Scientist: The target is a bacterial SDR family NAD(P)-dependent oxidoreductase, possibly just one domain of it: MRFEGKLALVTGGRSGIGKAVADRLRDEGARVFTAQRGDDLDHESISADLADPDAPAQVVSRVIEAGGRLDVLVNNAGVCGRPASRR

The starting design is a 90-residue minibinder: MDEIAKRFSLAAKKKHAVLFLFRLLSPNKLEIDIGLGVTSKKGKPYRFTVELEFDLKNPDDAEKKVRENMDKILDVLEKFLKIREEIKKQ

Folding the sequences together gives this model.
């Protein structure tokens, strides 16, 4: 499997594009964590208040504590902040 | 939201993760960025970018376009992970 032994963190991985990527990475051998407010019942997950400016560092630290590494960040949460702010 | 996304990228970059980013460039254009947080010995960045256009009339079309291109996107991610491993062996 092409991602065997890799660990990925997917922000906003509970639904939509993030879930599609999270599912596919896992199908190809990655260990996948998702991060959002609330639980993700389909994935290993970290619940965090993503409006807290300290949450990103804390989430990354928790992923490394739980999984021992971080190889990939899939950053999907920024997509939800536009269309209003970016046009 | 843009600030939170930036802080995730910064935290992951400090751990030398490959960064795989989604951004809306306009209401119907999605940018996909894959990059390493380092440059080669010759100063060249390891970065790949593609834009996908999608139909605003279909609320699922952005996800559909990503799924249609997923094999290419993951091929690039795999290549960058291999390059990262070679750099770490130095």
């Amino acid at each position: 499997m092409r991602f065997e032994g890799k660990l990925a963190l997917v922000t906003g991985g509970r639904s939509g594009i993030g879930k599609a990527v999270a599912d596919r990475l896992r199908d190809e051998g990655a260990r996948v964590f998702t991060a959002q407010r609330g639980d993700d019942l389909d994935h290993e997950s970290i619940s965090a208040d993503l409006a807290d400016p300290d949450a990103p560092a804390q989430v990354v630290s928790r992923v490394i504590e739980a999984g021992g590494r971080l190889d990939v960040l899939v950053n999907n949460a920024g997509v939800c902040g536009r269309p209003a702010s970016r046009r | 939201m843009d600030e939170i996304a930036k802080r995730f990228s910064l935290a992951a970059k400090k751990k030398h993760a490959v960064l795989f980013l989604f951004r809306l460039l306009s209401p119907n254009k999605l940018e996909i960025d894959i990059g390493l947080g380092v440059t080669s010995k010759k100063g060249k960045p390891y970065r790949f970018t593609v834009e996908l256009e999608f139909d605003l009339k279909n609320p699922d079309d952005a996800e559909k376009k990503v799924r249609e291109n997923m094999d290419k996107i993951l091929d690039v991610l795999e290549k960058f992970l291999k390059i990262r491993e070679e750099i770490k062996k130095q």

Where does it sit?

Colleague: The binder's first strand pairs with the target strand around V72 to N75. Its first helix lies against target L50, P56 and V60, and its second runs past target I17, R24 and F3. All structures and binding effects here are computed, and experiments would have to confirm them. Each step is compared with the parent sequence, the best design so far.

Scientist: How would D2→V/R7→A/K13→Q/L21→N change the binder's engagement with the target?

Colleague: Predicted engagement is about the same. Binder A7 still touches target P56 but lacks the arginine's hydrogen bond to the P53 backbone. On the binder's strand, N21 hydrogen bonds to target N75, which may compensate. Binder positions 2 and 13 make no steady contact before or after.

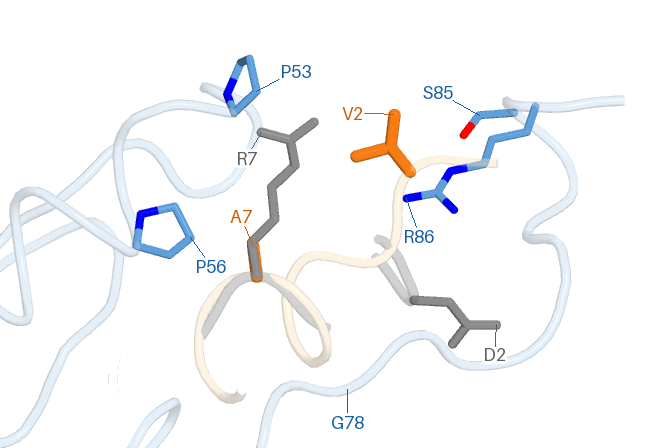
R7→A and D2→V with target P53, P56 and G78, showing old side chains in gray, new ones in orange and target residues in blue. Each close-up shows one of several predicted models, with close polar atoms joined by dashes; the discussion ignores those that don't recur across predictions.

Scientist: Should I worry about D2→G/F22→Q/R23→N/E78→V?

Colleague: No, predicted binding hardly moves. Binder F22 lies against target I17, V21, V74 and N76. Glutamine keeps I17 and hydrogen bonds to N76, though the backbone pairing with N75 goes. Binder V78 still touches target R2 and F3, without the glutamate's salt bridge. The other mutated positions have little contact to lose.

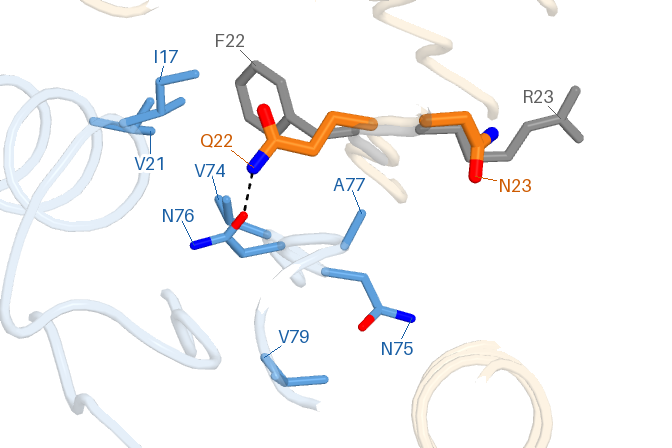
F22→Q and R23→N with target I17, V21, V74 and N76.

Scientist: Tighter or looser binding after I4→F/A12→V/F20→E/F22→V?

Colleague: Looser, the predictions say. The binder's F4 and V12 reach more of the target, but its E20 and V22 lose the backbone hydrogen bonds to target L73 and N75, along with the aromatic packing. Disrupted strand pairing is a plausible cause, though no single mutation is isolated.

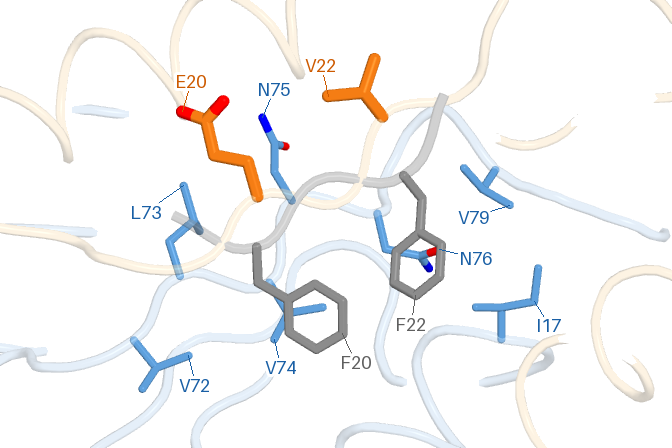
F22→V and F20→E with target I17, L73, V74 and N75.

Scientist: What does R7→L/V18→R/F20→L/R84→K do to engagement?

Colleague: It is predicted to weaken it. Binder R18 and L20 preserve the strand pairing, but L7 cannot hydrogen bond to target P53. In the second helix, binder K84 loses the arginine's salt bridge to target D71 and its hydrogen bond to the L70 backbone. Lysine keeps the charge but offers fewer ways to hydrogen bond, which may contribute.

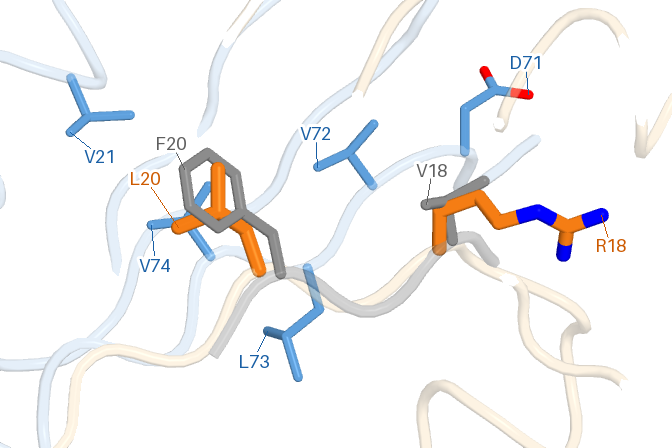
F20→L and V18→R with target D71, L73 and V74.

Scientist: Is L19→Y/R23→H/L24→Q/D71→A a concern?

Colleague: Yes, binding is predicted to worsen. Binder Y19 only grazes target L73, where leucine sat firmly, and Q24 shifts from target V79 to G81. Binder A71 gives up a salt bridge with target R24, while H23 makes no steady contact. Several of these losses could matter.

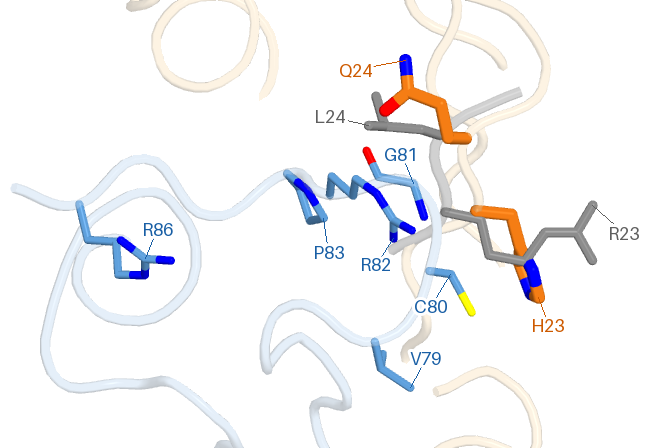
L24→Q and R23→H with target V79, C80 and G81.

Scientist: Tighter or looser with F8→Y?

Colleague: Neither, in the model. This ring on the binder's first helix sits in a largely hydrophobic patch. Tyrosine keeps target T11, L50, P56 and V59 while losing L9 and L73, so the site seems to tolerate the hydroxyl without rewarding it.

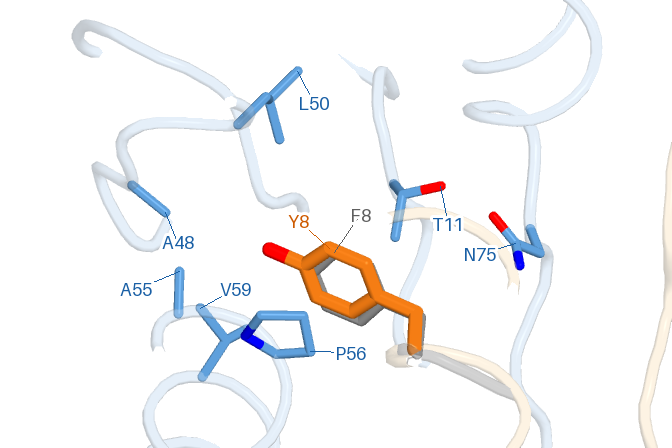
F8→Y with target T11, L50, P56 and V59.

Scientist: How does L24→K affect engagement?

Colleague: The prediction is essentially unchanged. The binder's leucine rests on target V79, whereas lysine only brushes V79 and C80. That hydrophobic contact apparently contributes little.

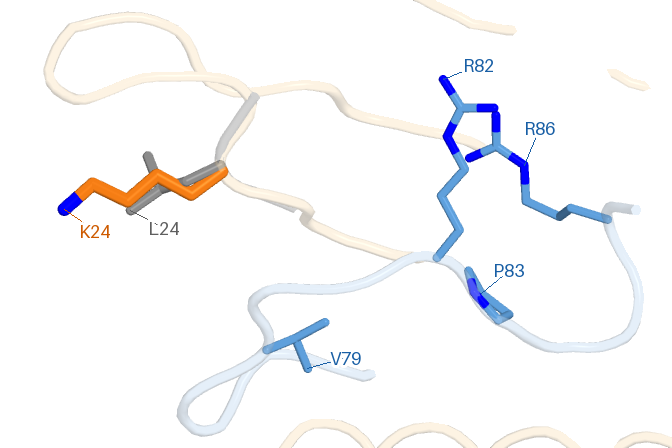
L24→K with target V79, R82 and P83.

Scientist: Should L30→F worry me?

Colleague: No, it seems to leave modelled binding alone. Binder L30, on the second strand, has only glancing contact with target I17 and V79, and phenylalanine makes no steady contact. Binder F22 also slips off target V21 and V74, at no evident cost.

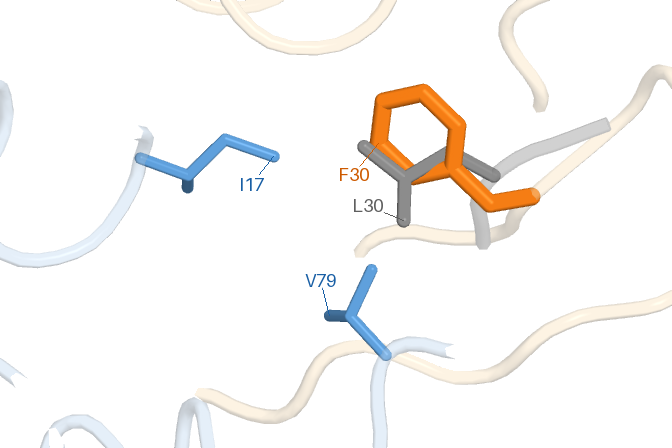
L30→F with target I17 and V79.

Scientist: Is binding tighter or looser after D2→Y?

Colleague: Neither is predicted. Neither side chain at the start of the binder's first helix steadily touches the target, so trading a charge for a ring has little to act on.

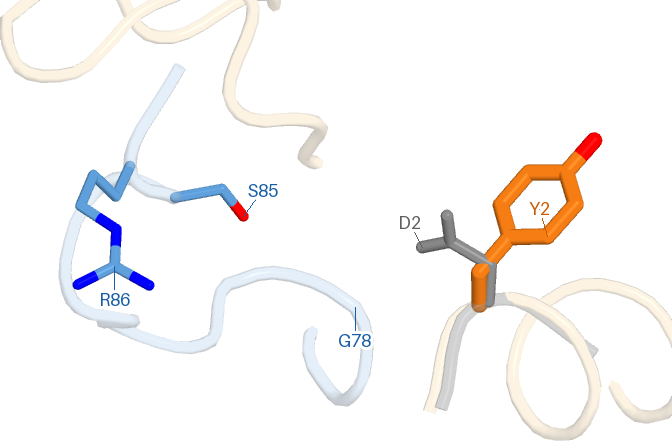
D2→Y with target G78, S85 and R86.

Scientist: How would R7→E/V66→N/L74→F/E78→F change engagement?

Colleague: Computed engagement weakens. Binder F74 adds target V21 and L25 to the leucine's contacts with F3 and R24. However, binder N66 leaves target I17, E7 leaves P53, and F78 cannot form the salt bridge to R2. Those losses or crowding by the new rings could be responsible.

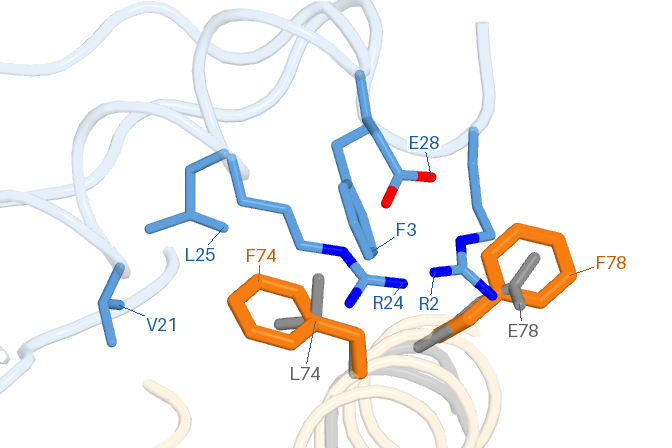
L74→F and E78→F with target R2, F3, V21, R24 and L25.

Scientist: Could L74→Q harm binding?

Colleague: Yes, the model expects weaker binding. Binder Q74 stays against target F3 and R24 and even gains hydrogen bonds to R24. But nearby, binder M70 loses target A20 and binder L77 loses V72. I infer that leucine suits this hydrophobic cluster better, with the new hydrogen bonds failing to repay the cost of tucking in a polar group.

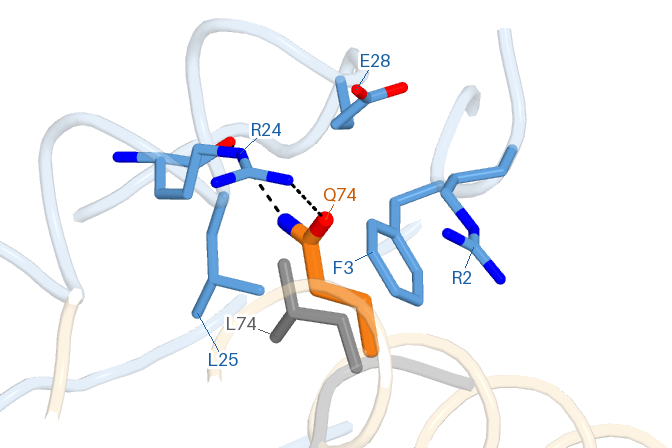
L74→Q with target R2, F3 and R24.

Scientist: Tighter or looser with L19→Y alone?

Colleague: Looser, by prediction. Again the binder's tyrosine scarcely reaches target L73, and binder A17 loses target V72. The ring may fit poorly beside the paired strands. This mutation could account for some of the decline in the earlier combination.

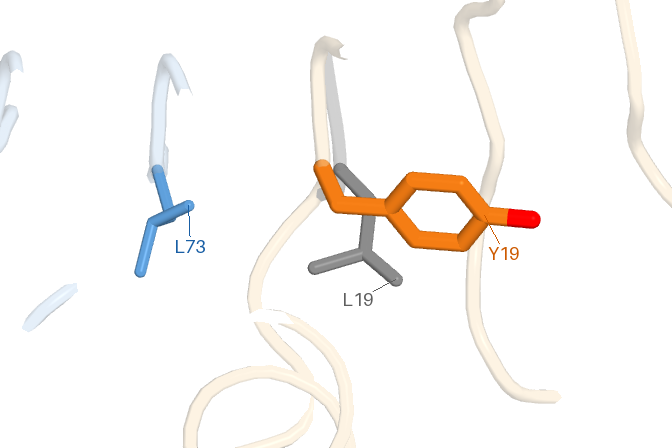
L19→Y with target L73.

Scientist: What happens to engagement with L77→W?

Colleague: It is predicted to weaken greatly. Binder L77, in the second helix, fits against target F3 and V72. Tryptophan keeps both and adds V21, L25 and V74, while binder E85 loses its salt bridge to target K6. The contacts alone don't explain so large a drop, but the bulky ring may overfill the space.

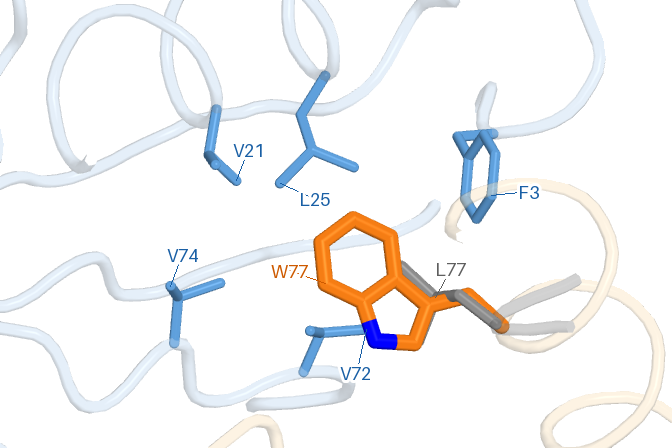
L77→W with target F3, V21, L25, V72 and V74.

Scientist: Should I be concerned about M1→Y/L19→E/F20→L/F22→H?

Colleague: No, predicted binding stays about level. Binder Y1 loses the methionine's contacts around target G78. Binder E19 keeps target L73 and hydrogen bonds to N75, so that position need not be hydrophobic, at least in this combination. Binder L20 and H22 preserve the backbone pairing, and H22 also hydrogen bonds to target N76.

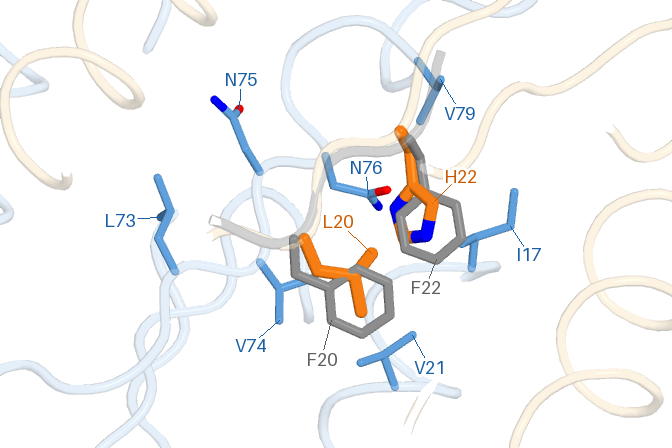
F22→H and F20→L with target I17, L73, V74, N75 and N76.

Scientist: Tighter or looser after F20→I?

Colleague: Tighter, in the prediction, and this becomes the parent sequence. Like phenylalanine, binder I20 pairs with the backbone of target L73 and N75 and touches V74, so the contacts don't explain the gain. Isoleucine branches close to the backbone and favors strands, which might steady the pairing.

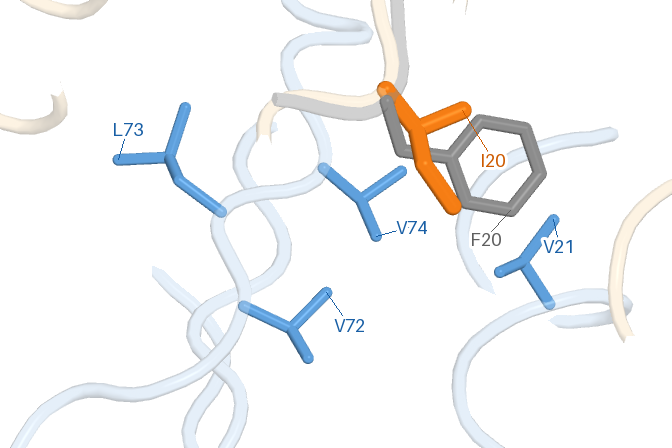
F20→I with target V72, L73 and V74.

Scientist: How would S9→N/A11→E/K15→L/E63→V change engagement?

Colleague: It strengthens predicted engagement, and all of these join I20 in the parent sequence. Binder N9 hydrogen bonds to target N75, which serine only skims in the previous parent. Binder E11 extends from target V60 to P56 and A57, and L15 trades V60 and I64 for L70. On the second helix, binder V63 adds target I17 to its G16 contact. Better coverage of nonpolar surface may help, but the credit belongs to the group.

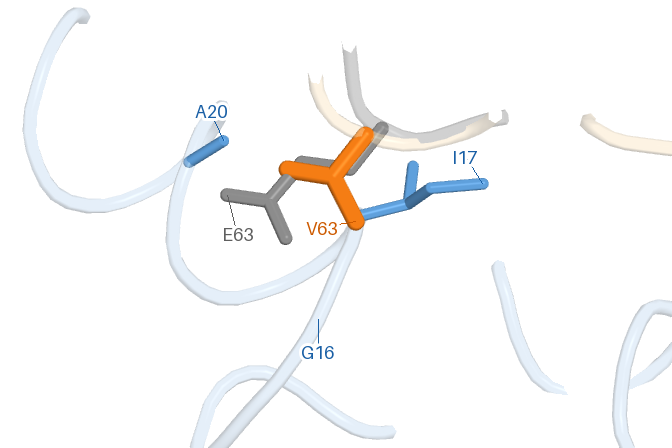
E63→V with target G16, I17 and A20.

Scientist: Is there reason to worry about I4→L/R7→M/I20→L/L74→K?

Colleague: Yes, binding is expected to worsen. Binder L4 loses target A51 and P53, M7 also loses P53, and L20 keeps the contacts of the favored isoleucine it replaces. Binder K74 gains a salt bridge to target E28 but brings positive charge close to R2 and R24. As with glutamine there, neighboring hydrophobic contacts disappear, although this step doesn't isolate the lysine.

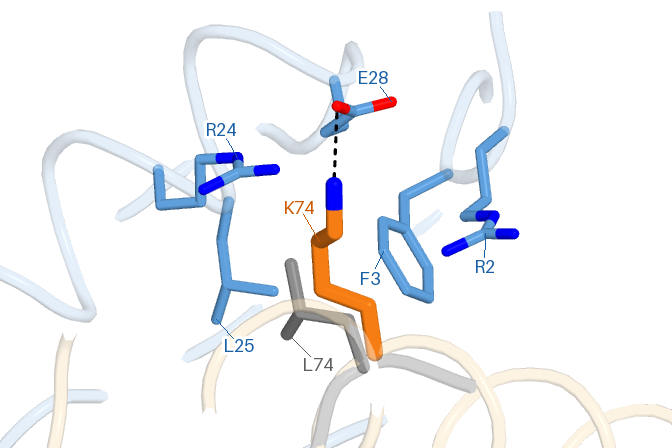
L74→K with target R2, F3, R24 and E28.

Scientist: Tighter or looser with E78→A?

Colleague: Neither, according to the model. Binder A78 still touches target R2 and F3 but has no salt bridge to R2. That bridge seems dispensable, perhaps because binder D75 also pairs with R2.

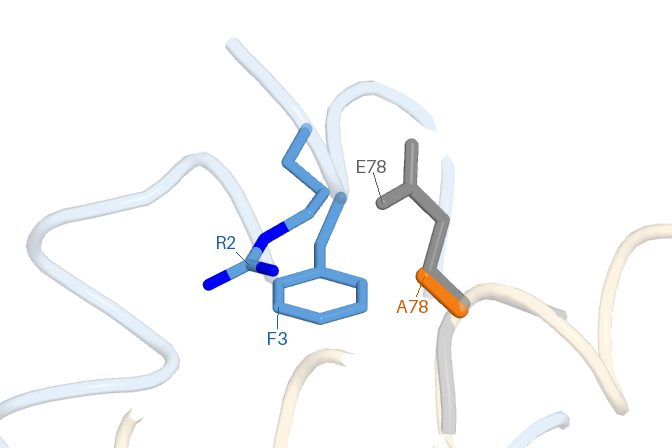
E78→A with target R2 and F3.

Scientist: How does I4→V/L21→D/E78→I/L81→V affect engagement?

Colleague: Predicted engagement falls. Binder V4 no longer reaches target P53, and D21 has only slight contact with N75. Binder V81 touches target K6 instead of F3, D71 and V72. Binder I78 loses the salt bridge, but alanine shows that to be tolerable, so I suspect the lost packing more.

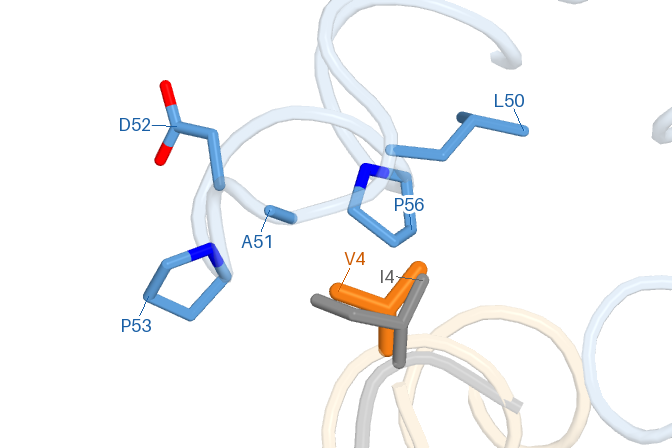
I4→V with target L50, A51, P53 and P56.

Scientist: Which design comes out best overall?

Colleague: The one carrying S9→N/A11→E/K15→L/F20→I/E63→V, which has a confidently modelled interface and better predicted binding than the start: MDEIAKRFNLEAKKLHAVLILFRLLSPNKLEIDIGLGVTSKKGKPYRFTVELEFDLKNPDDAVKKVRENMDKILDVLEKFLKIREEIKKQ

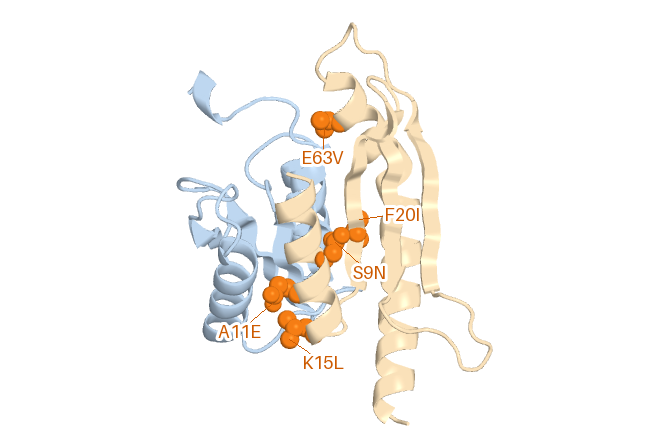
The final complex, with the target in pale blue, the binder in pale orange and side chains that differ from the start as orange spheres.

Scientist: So what does this target want from a binder?

Colleague: The predictions favor a strand whose positions 18, 20 and 22 pair with the backbone of target D71, L73 and N75. Isoleucine does best of the residues tried at binder position 20, and tyrosine is one to avoid at 19.

On the binder's first helix, they favor keeping I4 and an aromatic ring at 8 against target L50 and P56. Binder N9, E11 and L15 are favored as a set with V63 on the second helix.

That second helix does best with medium-sized hydrophobic side chains around target F3 and V72: binder L74, L77 and probably L81. Avoid polar replacements at 74 and especially tryptophan at 77. The salt bridges from binder D71 to target R24 and binder R84 to target D71 look worth keeping, though neither is tested alone. Binder positions 2, 24, 30 and 78 tolerate the single mutations tried. Throughout, the predictions favor side chains that fit their site, and extra contacts or hydrogen bonds do not guarantee a gain.